# Side-chain replacements in a minibinder for a Kocuria head-tail adaptor protein

A tryptophan stands out on one strand of the head-tail adaptor protein from Kocuria, the target of this 92-residue minibinder. Around it lie other aromatic residues, arginines, a hydrophobic N-terminus and an aspartate-rich loop. All structures and outcomes described here are predicted by a model, and none is measured experimentally.

Target sequence: MILLPNATAVILRPRVVNDMGSEFVDWEHPERIEFPGPCHVQDGATTETFERADSVETAYTLWAPLTPAVKPNDRVEFTYTAPPVTGTVTGLQVHGRPRVMIDPVDPDDSFQRVELTRLEG

Starting binder sequence: DRERRRRYKRVLRKVLAMLKQSLDDPDISDDQKDIIRAILKALESFSDYGDDDSDYDDFIEALIDAAEIFSDNGLFDIAYFFARKVKKLKEN

Co-folded model of the target and the binder:
């Protein structure tokens, strides 16, 4: 089964507010940064994570355009764009550092792979 | 026709280069590399094609088949790369 674009996605980046020399993370008004093109989402981890077996439970793996770069501690929302799955998935946090896959001929066609975990309620 | 042939050759160059790069990836197993080598060899035969529409369609089908083999063998990044190239070939 070929991996085709099936989603759009938004990065939710917390704002850091400085209050009298102390920094606070503000999740009430996160920066919303849309990916400029289609993404692919797969349930669960990739083979690399699966083979390690000791990884934190990954809920989704996201392949996205290289820009904007995903940072640790970002959160992500994505919306399925292709049947049979529909709807928007929220409450996801970036786990670890995204892996960059460089197109060796055309670096502008490069992409990043992002591991997403569910936020604990 | 001539635009399709240019895309064909550009995409072929990209997929061959990606596969060659992947053979140096220490995170890819020896069994997975055997699969990459087999598909690389098969795709190199497309270097002489691209003069008509049937060659273009044959190439697209070869890329789809390759992506499915990569996905079936846990090479999801490579499978996704190939899928993006198929989409690019079909958009115009």
């Amino acid at each position: 089964m070929i991996l085709l674009p099936n989603a759009t996605a938004v990065i939710l980046r917390p704002r850091v507010v400085n209050d009298m020399g102390s920094e606070f993370v503000d999740w009430e008004h996160p920066e919303r940064i849309e990916f400029p093109g289609p993404c692919h989402v797969q349930d669960g981890a990739t083979t690399e994570t699966f083979e390690r077996a000791d990884s934190v439970e990954t809920a989704y793996t996201l392949w996205a355009p290289l820009t904007p770069a995903v940072k640790p501690n970002d959160r992500v929302e994505f919306t399925y764009t292709a049947p049979p799955v529909t709807g928007t998935v929220t409450g996801l946090q970036v786990h670890g550092r995204p892996r960059v896959m460089i197109d060796p001929v055309d670096p502008d066609d490069s992409f990043q792979r992002v591991e997403l975990t569910r936020l604990e309620g | 026709d001539r635009e399709r042939r240019r895309r064909y050759k550009r995409v072929l160059r990209k997929v061959l280069a990606m596969l060659k790069q992947s053979l140096d990836d220490p995170d890819i197993s020896d069994d997975q590399k055997d699969i990459i080598r087999a598909i690389l060899k098969a795709l190199e035969s497309f270097s002489d094609y691209g003069d008509d529409d049937s060659d273009y369609d044959d190439f697209i089908e070869a890329l789809i088949d390759a992506a499915e083999i990569f996905s079936d063998n846990g090479l999801f990044d490579i499978a996704y790369f190939f899928a993006r190239k198929v989409k690019k070939l079909k958009e115009n």

The binder's helix 4 lies across target Trp63 and Phe111, while helix 1 meets the target loop around Val105. Each design is made from, and compared with, the best so far, called the template. Replacements are always in the binder, and target residues are identified as such.

## Design 1: p.Arg10Ala and p.Asp27Glu

With p.Arg10Ala and p.Asp27Glu, the design is about level with the template by the score. Alanine in helix 1 gives up the salt bridge from Arg10 to target Asp106. In a loop, the longer Glu27 pairs with target Arg99, where aspartate has no stable partner. Loss and gain may cancel, and the template stays.

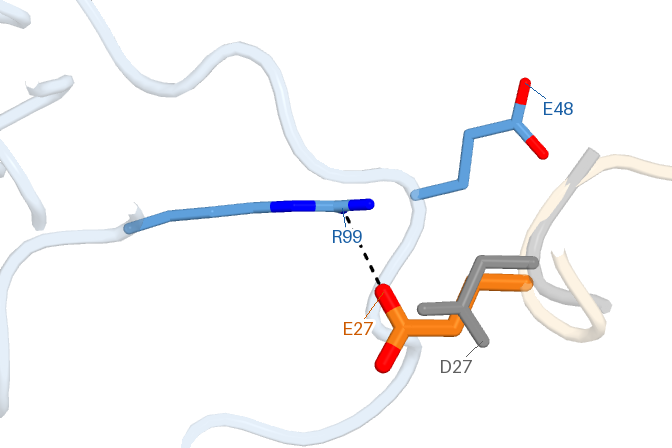
Position 27 (p.Asp27Glu) near target Glu48 and Arg99, with the old side chain gray, the new one orange and target residues blue. Throughout, dashed lines are the polar contacts of just the one model drawn; the text goes by what most predictions agree on, which may be fewer bonds.

## Design 2: p.Ala79Gln and p.Phe81Leu

The helix 4 pair p.Ala79Gln and p.Phe81Leu is inferior by the score, and the model cannot place the binder reliably. In the template, Ala79 grazes target Leu3, and Phe81 rests against target Asp103 and Phe111. Glutamine may crowd the leucine, or the aromatic ring may be missed.

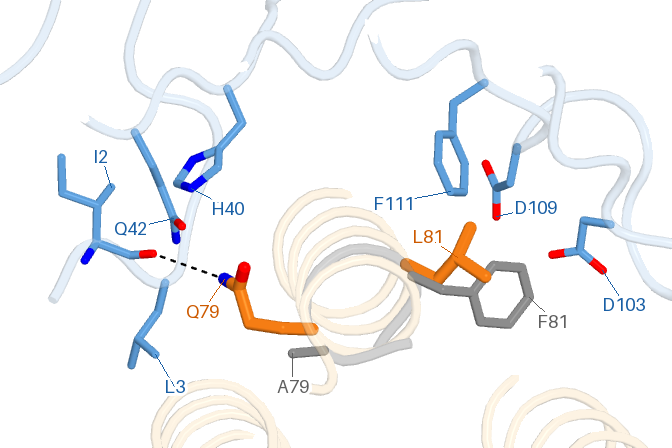
Replacements p.Ala79Gln and p.Phe81Leu near target Leu3, Asp103 and Phe111.

## Design 3: p.Lys14Pro and p.Ala83Val

Combining p.Lys14Pro and p.Ala83Val gives a design that is superior by the score and becomes the template. Pro14 keeps contact with target Val105 but loses lysine's salt bridges to target Asp106 and Asp109. In helix 4, Val83 meets target Leu3 and Leu4, where alanine meets Ile2 and Leu3. Valine could suit these greasy neighbors, but proline usually strains a helix, and the contacts do not clearly explain the gain.

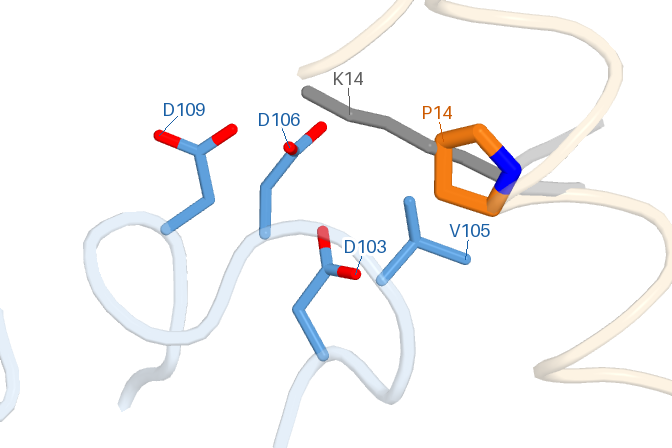
Position 14 (p.Lys14Pro) beside target Asp103, Val105, Asp106 and Asp109.

## Design 4: p.Ile78Asp and p.Lys88Arg

By the score, p.Ile78Asp with p.Lys88Arg is far inferior, and no dependable complex emerges. Both sit in helix 4, where Ile78 brushes target Met101 and Lys88 pairs with target Asp109. Since arginine preserves the positive charge, the likelier cause is a carboxylate at a hydrophobic position that may support the binder's fold.

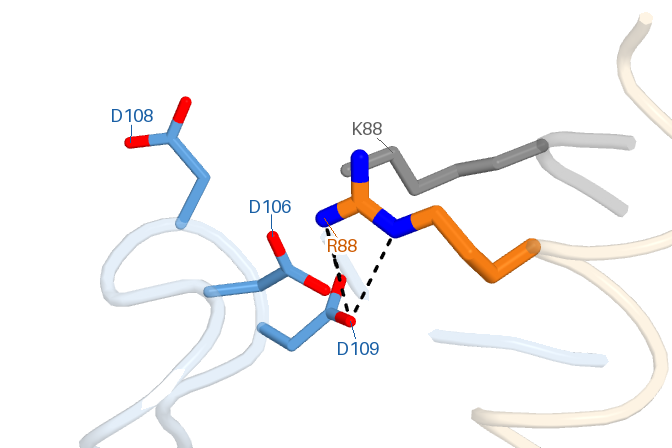
Position 88 (p.Lys88Arg) beside target Asp106, Asp108 and Asp109.

## Design 5: p.Glu68Asp and p.Phe81Val

The design carrying p.Glu68Asp and p.Phe81Val is much inferior by the score, with its placement uncertain. Glu68 in helix 3 has only a glancing contact with target Ile2. Valine, like leucine earlier, removes the ring lying against target Phe111, which suggests, without isolating it, a role for Phe81.

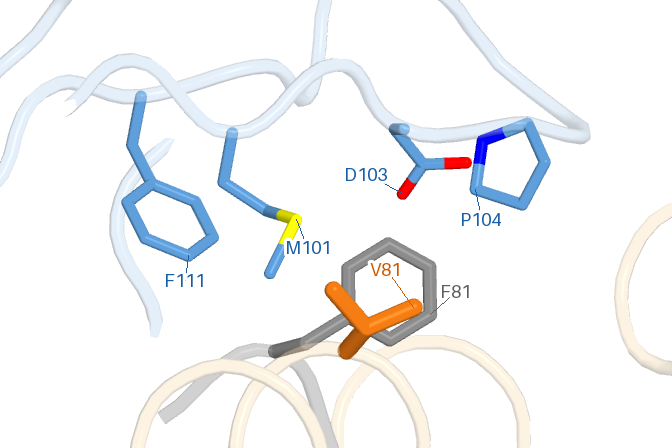
Position 81 (p.Phe81Val) among target Met101, Asp103, Pro104 and Phe111.

## Design 6: p.Asp25Ala and p.Tyr80Phe

Together, p.Asp25Ala and p.Tyr80Phe are inferior by a wide margin in the score, leaving the binding mode unresolved. Alanine removes the loop charge that pairs with target Arg99. Tyr80 in helix 4 nestles among target Leu3, His40, Trp63 and Phe111, and phenylalanine keeps its ring but drops the hydroxyl. Either loss could matter.

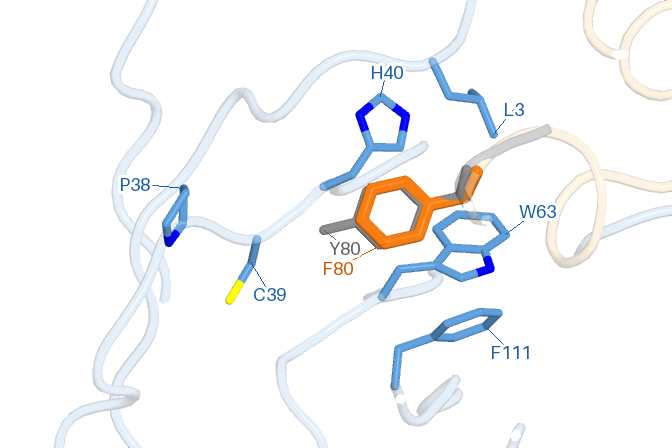
Position 80 (p.Tyr80Phe) among target Leu3, His40, Trp63 and Phe111.

## Design 7: p.Asp27Glu and p.Lys85Tyr

Pairing p.Asp27Glu with p.Lys85Tyr proves far inferior by the score, and the model settles on no clear arrangement. In this template Asp27 already pairs with target Arg99, and Lys85 in helix 4 bridges to target Asp103 and Asp109. As Glu27 appears tolerated in design 1, suspicion falls on the bulky ring facing the acidic loop.

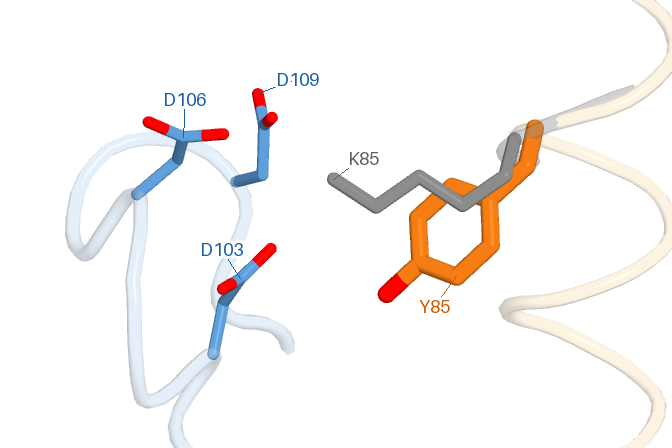
Replacement p.Lys85Tyr, laid onto the template's pose, near target Asp103, Asp106 and Asp109.

## Design 8: p.Ile78Tyr and p.Tyr80Phe

With p.Ile78Tyr and p.Tyr80Phe, the design is greatly inferior by the score and cannot be positioned with confidence. Tyrosine may be too large for the space that Ile78 occupies near target Met101. Phe80 again offers the pocket beside target His40 a smaller, wholly nonpolar side chain.

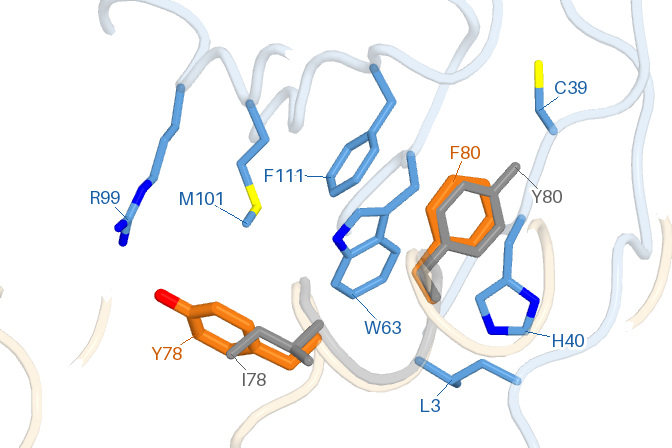
Replacements p.Ile78Tyr and p.Tyr80Phe near target His40, Trp63, Met101 and Phe111.

## Design 9: p.Leu75Phe and p.Ile78Val

The replacements p.Leu75Phe and p.Ile78Val are far inferior by the score, with no trustworthy interface. Leu75, in the loop before helix 4, has no lasting target contact, and Ile78 only skims target Met101. Such sparse contacts do not explain the result, though the binder's own packing may be disturbed.

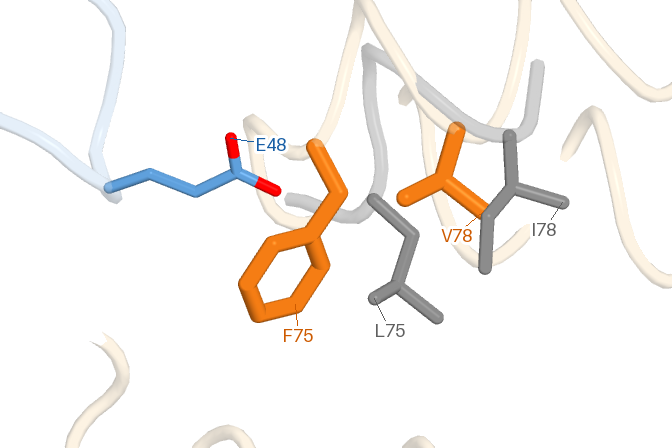
Replacements p.Leu75Phe and p.Ile78Val, shown with target Glu48.

## Design 10: p.Asp72Lys and p.Tyr80Trp

The score finds p.Asp72Lys with p.Tyr80Trp roughly equivalent to the template, which is retained. Position 72 in helix 3 stays clear of the target with either charge. Trp80 keeps tyrosine's partners and extends to target Leu4, Pro5 and Cys39, while Val83 loses target Leu4. The larger ring fits but may compete with valine for room.

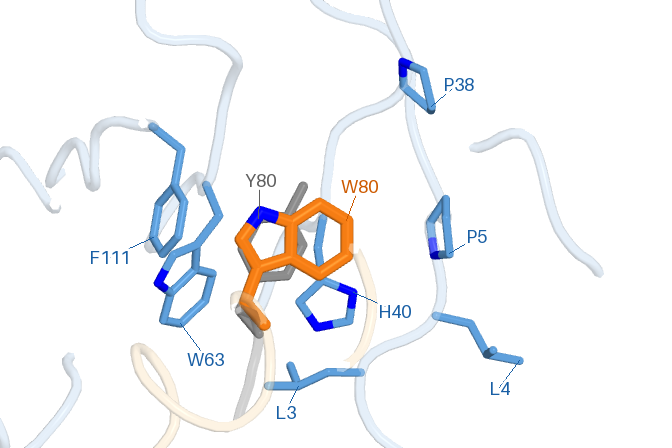
Position 80 (p.Tyr80Trp) among target Leu3, Leu4, Pro5, His40, Trp63 and Phe111.

## Design 11: p.Lys85Glu and p.Lys87Glu

The charge reversals p.Lys85Glu and p.Lys87Glu in helix 4 are inferior by the score, and the binder's position becomes doubtful. Lys87 only brushes target Pro5, whereas Lys85 pairs with target Asp103 and Asp109. Glutamate at 85 presumably turns that attraction into repulsion.

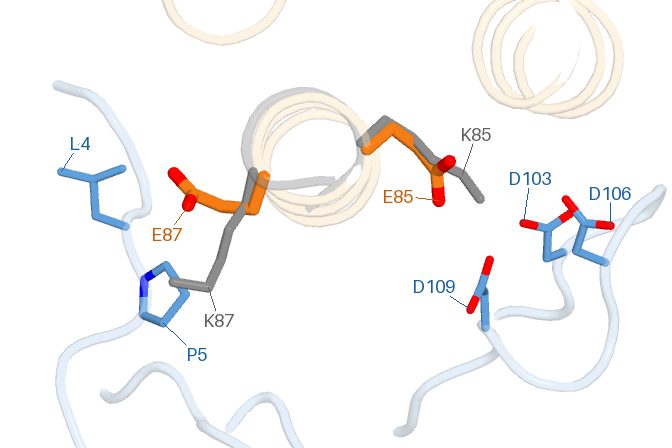
Replacements p.Lys85Glu and p.Lys87Glu, laid onto the template's pose, near target Pro5, Asp103 and Asp109.

## Design 12: p.Tyr80Trp and p.Val83Ser

Joining p.Tyr80Trp to p.Val83Ser yields a design superior by the score, and both are carried forward. Trp80 adds target Pro5 to tyrosine's partners, while Ser83 keeps target Leu3 and releases Leu4. Nearby, Phe76 gains target Gln42, and Asp77 trades target Met101 for Phe111. In helix 1, Pro14 gains target Asp103 as Ala17 and Met18 leave target Pro104. Given design 10, the small serine may help the indole settle, although that design also differs at position 72.

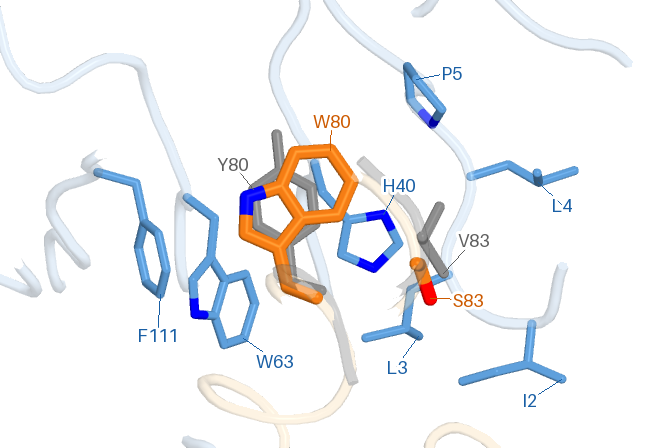
Replacements p.Tyr80Trp and p.Val83Ser near target Leu3, Pro5, His40 and Trp63.

## Design 13: p.Ala67Ser and p.Ser83Glu

By the score, p.Ala67Ser with p.Ser83Glu is inferior. In helix 3, alanine's close contact with target Ile2 fades to serine's light touch on target Met1 and Ile2. Glu83 meets target Ile2 instead of Leu3, Phe76 picks up that leucine, and Gly74 loses its backbone hydrogen bond to target Thr47. The added polarity and charge probably suit this hydrophobic stretch poorly.

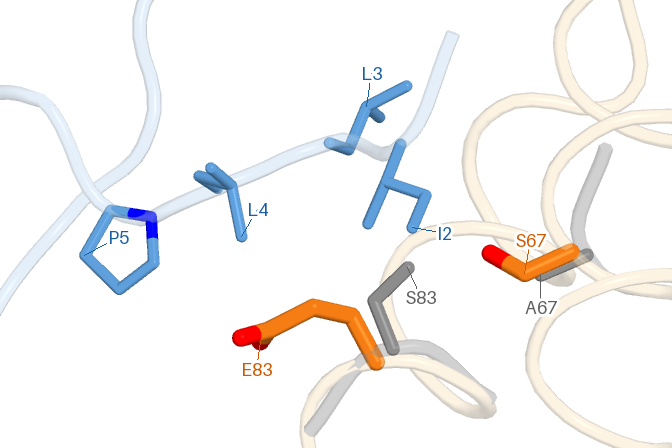
Replacements p.Ala67Ser and p.Ser83Glu beside target Ile2, Leu3, Leu4 and Pro5.

## Design 14: p.Arg10Glu and p.Lys87Arg

Introducing p.Arg10Glu and p.Lys87Arg leaves the score essentially unchanged, and the template stands. Position 10 is marginal here, only grazing target Asp106 with either charge. Unlike the unengaged lysine, Arg87 hydrogen-bonds to the backbone of target Leu3 and leans on target Pro5, and Val86 gains target Ile2. These gains may be offset as Pro14, Asp77 and Lys85 lose packing with target Asp103, Phe111 and Asp109, respectively.

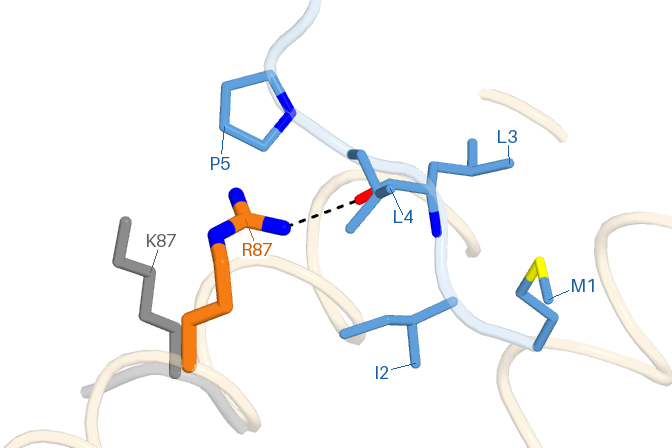
Position 87 (p.Lys87Arg) beside target Leu3, Leu4 and Pro5.

## Design 15: p.Phe81Tyr and p.Lys85Tyr

The combination of p.Phe81Tyr and p.Lys85Tyr is much inferior by the score, with no credible complex. Tyr81 adds a hydroxyl where phenylalanine may already fit snugly against target Asp103 and Phe111. Tyr85 removes the salt bridges to target Asp103 and Asp109 and adds bulk, as in design 7.

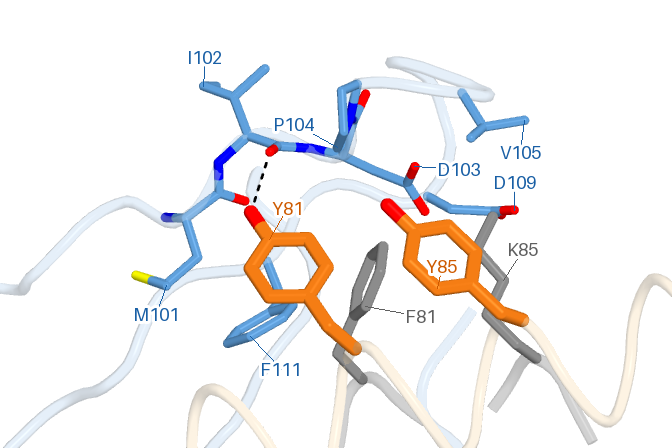
Replacements p.Phe81Tyr and p.Lys85Tyr near target Asp103, Asp109 and Phe111.

## Design 16: p.Asp77Ala and p.Lys85Ser

With p.Asp77Ala and p.Lys85Ser, the design is far inferior by the score and lacks a reliable orientation. Asp77 in helix 4 hydrogen-bonds to target Trp63 and pairs with target Arg113, despite the like charge of target Glu48 nearby. Alanine can form neither side-chain bond, and Ser85 may be too short to reach the acidic loop.

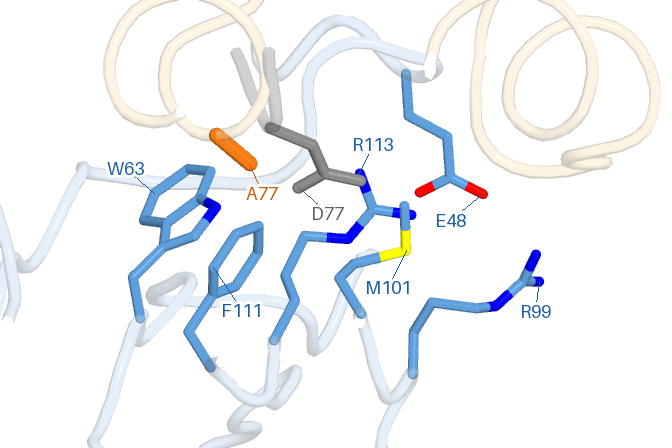
Position 77 (p.Asp77Ala) among target Glu48, Trp63, Phe111 and Arg113.

## Design 17: p.Pro14Lys and p.Lys85Gln

The pair p.Pro14Lys and p.Lys85Gln is far superior by the score and becomes the template. Where proline only rests against target Asp103 and Val105, the restored Lys14 adds salt bridges to target Asp103, Asp106 and Asp109. Gln85 exchanges its predecessor's salt bridges for a hydrogen bond to target Asp109. Ala17 and Gln21 settle against target Pro104, and Gln21 bonds to the backbone of target Ile102, while Gly74 and Lys88 lose their bonds to target Thr47 and Asp106. Lys14 may take over the acidic loop from position 85, but the two contributions cannot be separated.

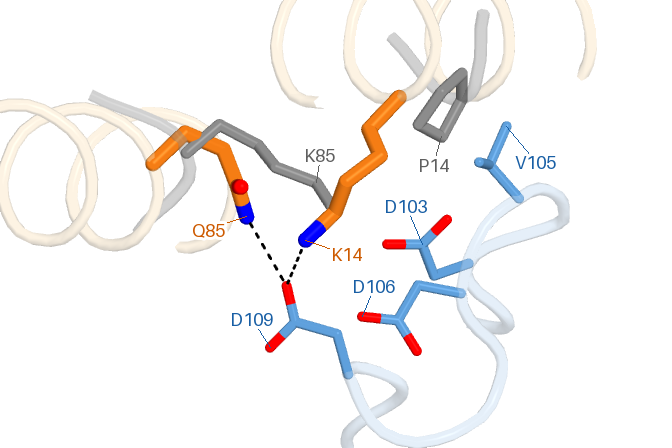
Replacements p.Pro14Lys and p.Lys85Gln beside target Asp103, Val105, Asp106 and Asp109.

## The net replacements: p.Tyr80Trp, p.Ala83Ser and p.Lys85Gln

Design 17 is the best overall, far superior to the start by the score, and its interface is predicted with confidence.

Final binder sequence: DRERRRRYKRVLRKVLAMLKQSLDDPDISDDQKDIIRAILKALESFSDYGDDDSDYDDFIEALIDAAEIFSDNGLFDIAWFFSRQVKKLKEN

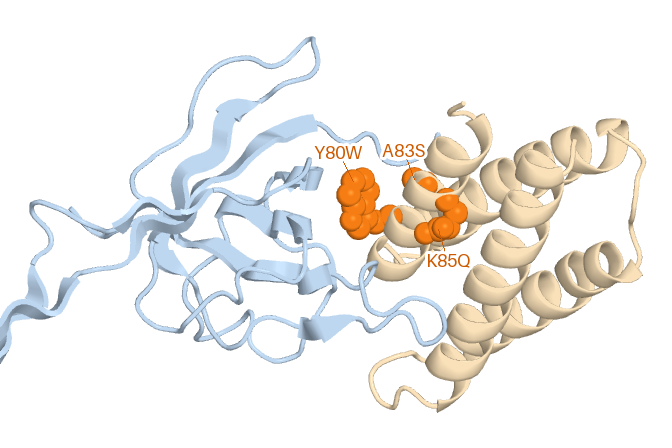
The final complex, with the target pale blue, the binder pale orange and side chains that differ from the start as orange spheres.

The predictions favor an interface centered on helix 4. Trp80 fills the pocket lined by target Leu3, Pro5, His40, Trp63 and Phe111, flanked by Phe76 against target Trp63 and Phe81 against target Phe111. Asp77 supplies a carboxylate for target Trp63 and Arg113, and Asp27 another for target Arg99. Along the target's N-terminus, the favored design has small side chains at 67, 79 and 83, with Ser83 bonding to the backbone of target Leu3. The acidic loop is best met by Lys14, Arg84 and Lys88, together with a neutral hydrogen bond from Gln85.

Because replacements come in pairs, the cautions are inferences. The predictions favor keeping Asp77, Ile78 and Phe81, and avoiding phenylalanine at 80, glutamate at 83, and tyrosine, glutamate or serine at 85.